# Reshaping a minibinder against a SnoaL-like protein

The surface we are covering belongs to a bacterial SnoaL-like domain-containing protein. It spans the face of a sheet, the helices beside it and several loops, and our binder lays two helices across it.

The target sequence: MLVAYREALVARDEAAMRALFRADSLVFENGKAEGSFAQYMEHHLGPELGEITEFTFSNPTVNVRMAGHVALGHETYRYRIALTDGRVIERDGVATSVLTHEDGVWKIVQYHSSSRAPRPN

The starting binder: SGREAAERILERLFREAREQARRIERLQERAERNGGSEADDVEVVQAILKAPLIMVGIKEVMRLMRENQ

Computed backbone of the complex, before any changes:
Amino acid sequence: MLVAYREALVARDEAAMRALFRADSLVFENGKAEGSFAQYMEHHLGPELGEITEFTFSNPTVNVRMAGHVALGHETYRYRIALTDGRVIERDGVATSVLTHEDGVWKIVQYHSSSRAPRPN
Amino acid sequence: SGREAAERILERLFREAREQARRIERLQERAERNGGSEADDVEVVQAILKAPLIMVGIKEVMRLMRENQ
């Protein structure tokens, strides 16, 4: 009973995120062309068996330059994942983006993110 | 269990994504009411760009779950 209900809630929430992207948008990640946002997310509904106890973002920056009906963005971030076996995974990431103003709203038309292990201090 | 914890994390991330989408909608409506100033548009775009970070998180959680099967 509850699994199908949860999957319906996830699909609805994904639709809200998909609306922020233009239908012909392009997503790139870590050297890979992922296609549209819908294609990028197509595997999120697989088996959701987890060992993860924590997920957090830290140190985000978001910078925007406006050029008429186009906006250029770049971001930095760190995320942290804690696992039930005690491992902690941290990644430092960057992203660049292009948005357009269309039909009274801003939408993403190109998005590229990548991340790497943080440098030891 | 680890499955229950991961499900709670994913539910939280999707809830955060939904809340961010509502905030973006509100900011876009305000920008239109105010005549679309550059400052208002920057605020809208900044809010939009926080949403993909949430999706990066969701994807990474799902990737780690697959790798640990």

Every structure and binding effect here is computed; nothing is measured. At each step, a script makes two mutations in the best binder so far, which we call the parent.

## V45I and N68K

We begin in the binder's second helix, where V45 rests against target V64, A71, L99 and W106. N68, in the tail, hydrogen-bonds to target R87. Carrying V45I and N68K, the binder is predicted to be unchanged in binding, so the parent stays. Isoleucine also reaches target M66, and lysine forms a salt bridge with target E51, perhaps just trading one polar link for another.

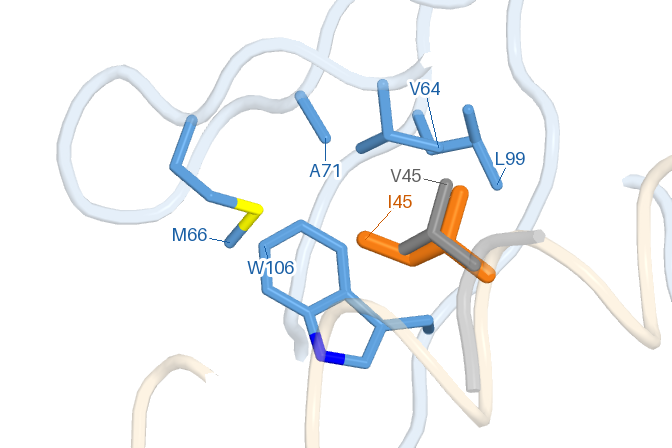
V45I beside target V64, M66, A71, L99 and W106, with the old side chain gray, the new one orange and target residues blue. The close-ups each come from a single predicted structure, whose polar contacts are dashed; the text counts only contacts that most of the models share.

## I48F and K59R

Binder I48 lies against target L99, W106 and I108, while K59 pairs with target E29 and touches Y40. The mutant is expected to perform like the parent, and we set it aside. Phenylalanine adds target L20 and K107, and arginine adds a salt bridge to target E34. Both keep their chemical character, which may explain the tolerance.

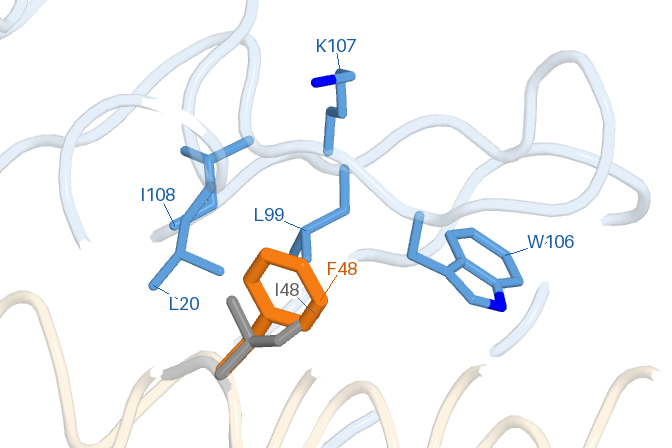
I48F among target L20, L99, W106, K107 and I108.

## Q46F and E60N

Binder Q46 touches target V62, and E60 hydrogen-bonds to target Y79. In this variant, modelled binding is about as strong as in the parent, which we keep. Phenylalanine extends to target V64, while asparagine only grazes Y79. A gain may offset a loss, or neither may matter much.

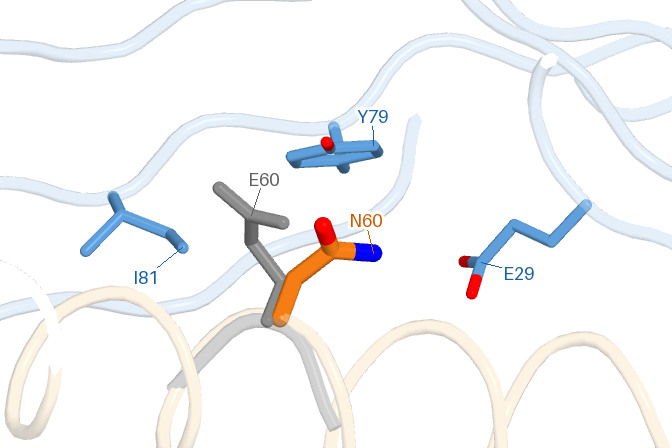
E60N near target E29, Y79 and I81.

## A21I and M62R

A21, in the binder's first helix, just brushes target A16; M62, in the second, leans on target L45. With A21I and M62R, predicted binding improves, and this becomes the parent. Isoleucine meets target A16, M17 and L20, and arginine forms a salt bridge with target E14. Fuller hydrophobic packing and matched charges could both help, but the binder also shifts position, so we cannot divide the credit.

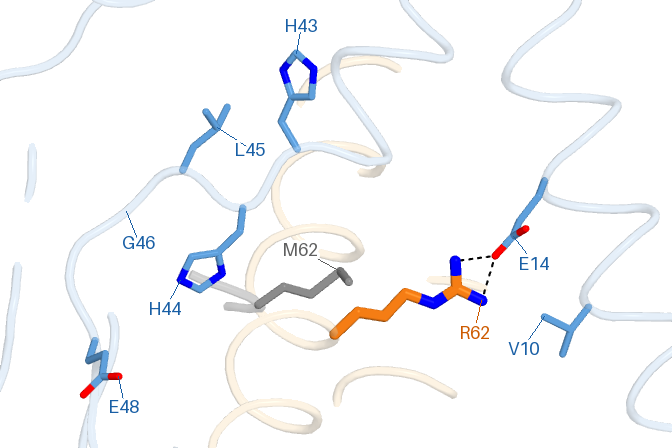
M62R with target E14, H43, H44 and L45.

## I48E and L49Y

Binder I48 now contacts target L20, L99, W106 and I108, and its neighbour L49 contacts target V62, L99 and I108. This pair is predicted to underperform the parent badly and is dropped. No reliable bound arrangement emerges. Plausibly, burying a charge is costly, tyrosine crowds the sheet, or both.

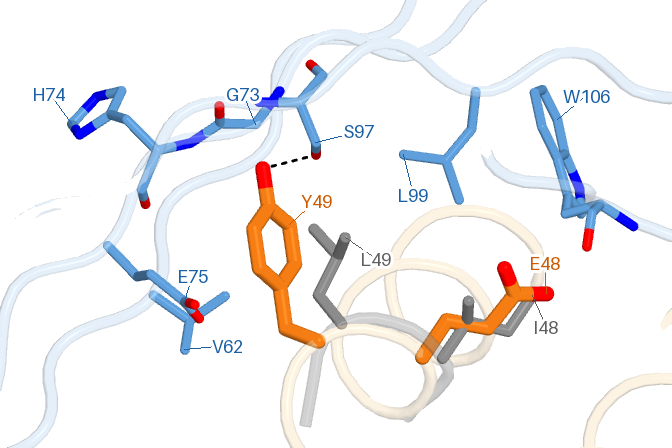
I48E and L49Y near target V62, E75, L99 and W106.

## F14D and K59R

Binder F14 covers target V10, D13 and E14, and K59 lies against target Y40 and M41. Computed binding is about as strong as before, so the parent stands. Aspartate keeps target V10 but sits near the like-charged D13, and arginine moves to target H44. The contacts do not explain why this costs so little.

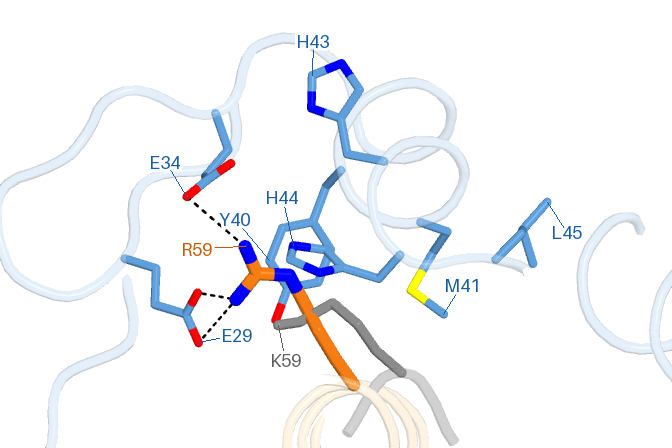
K59R with target Y40, M41 and H44.

## R18K and L64Y

Binder R18 makes a salt bridge with target D13, and L64 touches target L49 and I52. Carrying both mutations, the binder is unchanged in predicted binding, and neither is kept. Lysine scarcely reaches target D13, while tyrosine lies along target G50, E51 and I52. That salt bridge may be dispensable.

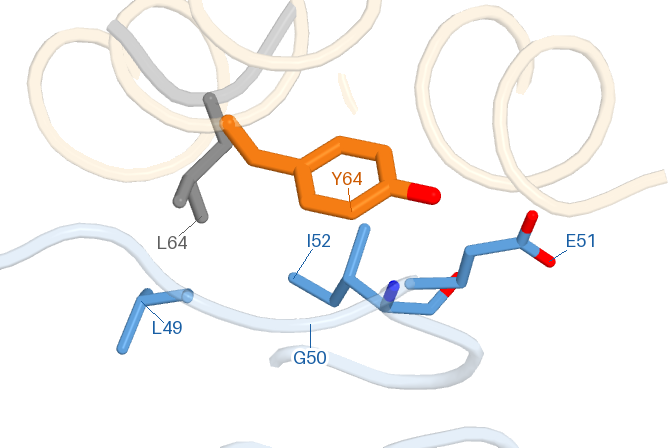
L64Y beside target L49, G50, E51 and I52.

## S1G and A17G

Binder S1 has no lasting target contact, and A17 touches target M17. The mutant is expected to match the parent, which we retain. G1 stays free and G17 nearly loses target M17, suggesting that this small contact contributes little.

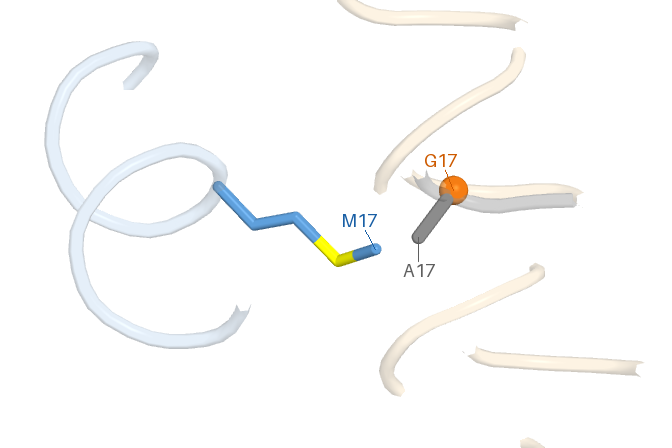
A17G opposite target M17.

## G2V and V45L

The backbone of binder G2 hydrogen-bonds to target E51; V45 still sits against target V64, A71, L99 and W106. In this variant, modelled binding is weaker, and we discard it. V2 touches target E51 and T84 without the hydrogen bond. L45 adds target M66, as isoleucine did without penalty, so leucine's shape or the lost bond may be responsible.

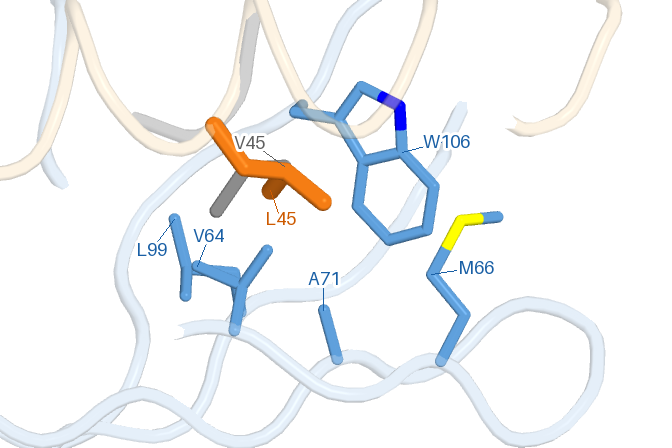
V45L among target V64, M66, A71, L99 and W106.

## R18Y and R63Y

Binder R18 pairs with target D13, while R63 touches target H44 and hydrogen-bonds to the backbone of P47. With two tyrosines, predicted binding improves, and we adopt both. Y18 only skims target R12 and D13, and Y63 rests on target H44. Binder E60 gains a hydrogen bond to the backbone of target L45. A better fit along that loop is possible, though neither tyrosine's contacts clearly explain the gain.

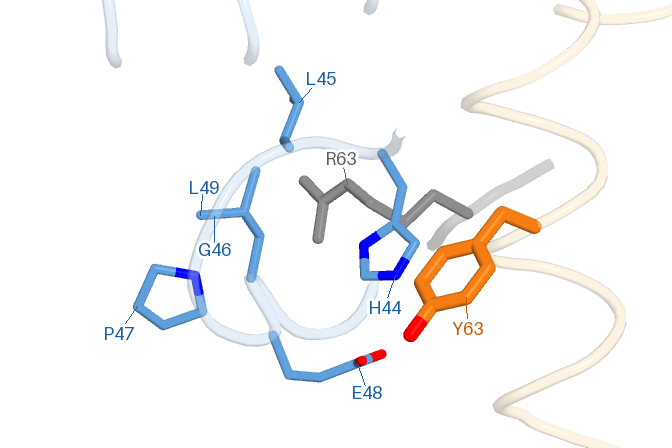
R63Y along the target loop from H44 to L49.

## R22D and M55F

Binder R22 pairs with target D13 but lies near the positive R12. M55 nestles against target M17, F37 and M41. The mutant is predicted to perform like the parent and is not kept. D22 makes no stable contact, and F55 lies against target D13, E14 and M17, apparently exchanging one patch for another.

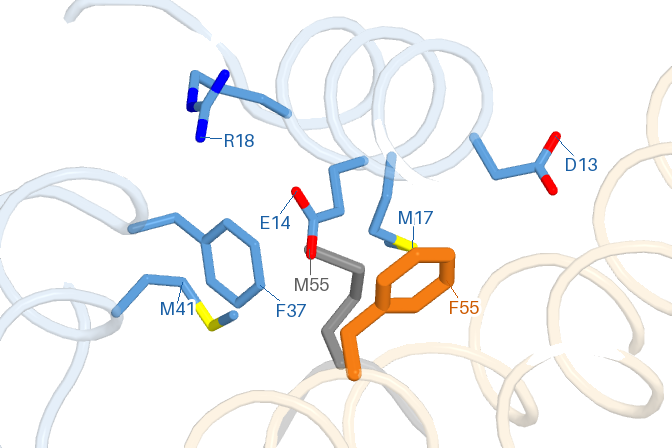
M55F with target D13, E14, M17, F37 and M41.

## K50N and A51N

Binder K50 leans on target V62, and A51 on target M17. In this variant, computed binding is far weaker, so the parent remains. N50 almost loses target V62, N51 still meets M17, and the binder shifts. Asparagine is polar and a poor helix former, so it probably suits this nonpolar, mid-helix setting badly.

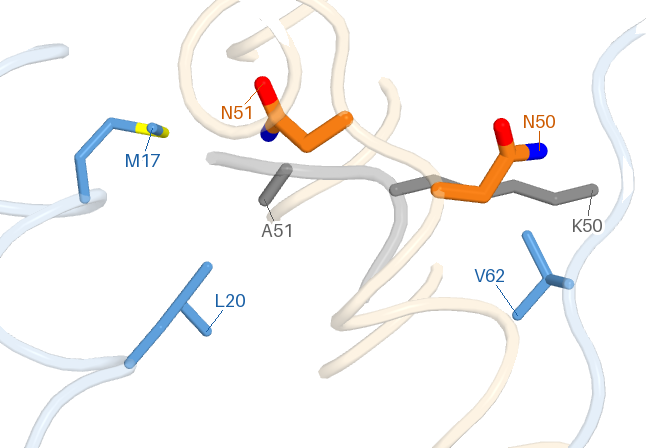
K50N and A51N near target M17, L20 and V62.

## I21H and L49R

Binder I21 touches target D13, A16 and M17, while L49 sits on target V62, L99 and I108. Carrying I21H and L49R, the binder is severely impaired in predicted binding, and we reject it. There is no trustworthy placement to inspect. Both mutations put polar groups against hydrophobic surface, a likely cause.

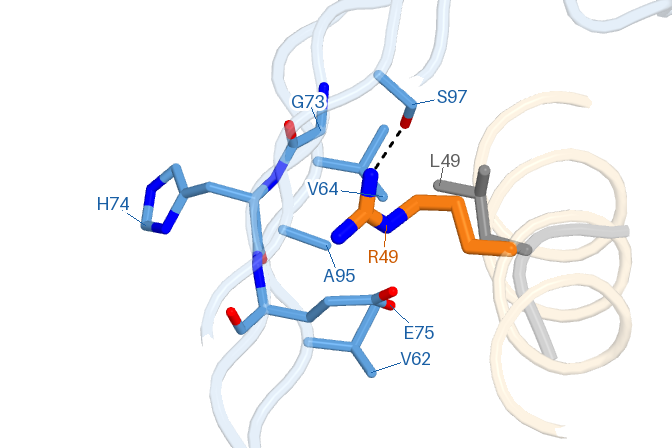
L49R near target V62, V64, E75 and S97.

## I9Y and L49V

Binder I9 runs along target I52 through F55, and L49 again contacts target V62, L99 and I108. This pair is expected to underperform the parent and is dropped. Tyrosine slides toward target T56 and hydrogen-bonds to the backbone of F55, a bond that binder R12 loses. Valine touches target E75 and L99 but gives up V62 and I108, so it may be too short.

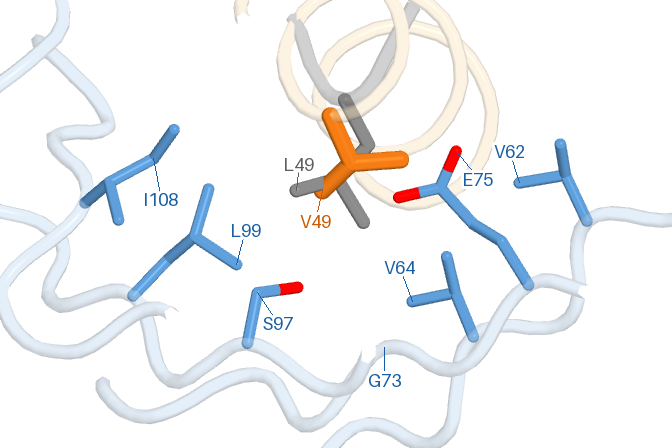
L49V with target V62, E75, L99 and I108.

## D41Q and P52A

Binder D41 hydrogen-bonds to target W106 and lies against it; P52 touches target F21 and Y111. In this variant, modelled binding is stronger, and it becomes the parent. Glutamine preserves both interactions with target W106, and alanine keeps Y111. The contacts reveal little: removing a mid-helix proline may steady the binder, or a neutral side chain may suit the tryptophan better.

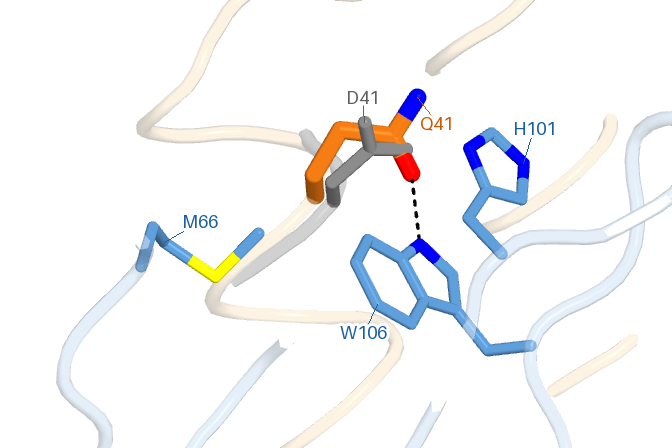
D41Q beside target M66, H101 and W106.

## I21T and R62Y

Binder I21 rests on target A16 and M17. R62 pairs with target E14 and hydrogen-bonds to the backbone at M41, with another bond to H43. With I21T and R62Y, predicted binding is impaired, so the parent stays. Threonine touches target A16 and L20 but loses M17, and tyrosine lies on target H44 without arginine's polar links. Either loss could be the cause.

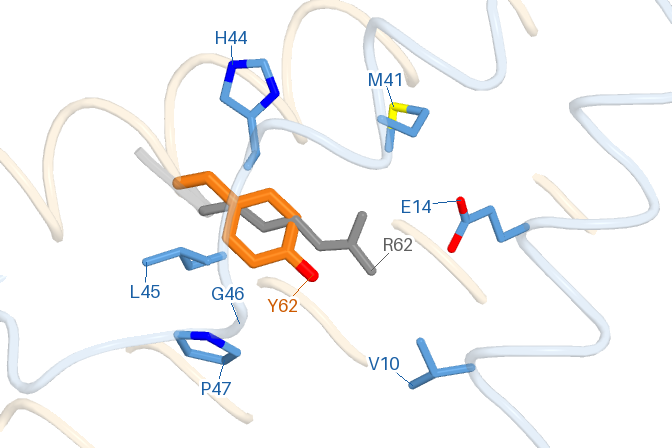
R62Y with target E14, M41 and H44.

## What this target wants

The best design carries R18Y, A21I, D41Q, P52A, M62R and R63Y. It is predicted to bind far better than the start, with a confidently modelled interface.

Its sequence: SGREAAERILERLFREAYEQIRRIERLQERAERNGGSEADQVEVVQAILKAALIMVGIKEVRYLMRENQ

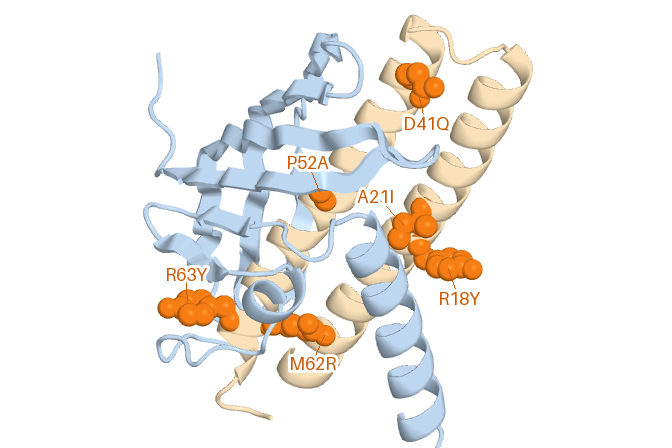
The final complex, with the target pale blue, the binder pale orange and side chains that differ from the start as orange spheres.

Because mutations come in pairs, single-position preferences remain inferences. The predictions favor a hydrophobic core of binder V45, I48 and L49 against the target's V62, V64, L99, W106 and I108. Isoleucine appears tolerated at 45 and phenylalanine at 48, while every pair replacing L49 fares worse.

Around that core, they favor binder isoleucine 21 against target A16 and M17, glutamine 41 beside target W106, and alanine 52 against target Y111. At the helix's far end, they favor binder arginine 62 facing target E14 and tyrosine 63 along the target's H44 loop. Tyrosine also serves at binder position 18, where a salt bridge seems unnecessary.

Avoid charges in the core, asparagines together at binder 50 and 51, and polar residues at binder 21. Extra contacts alone do not ensure better predicted binding.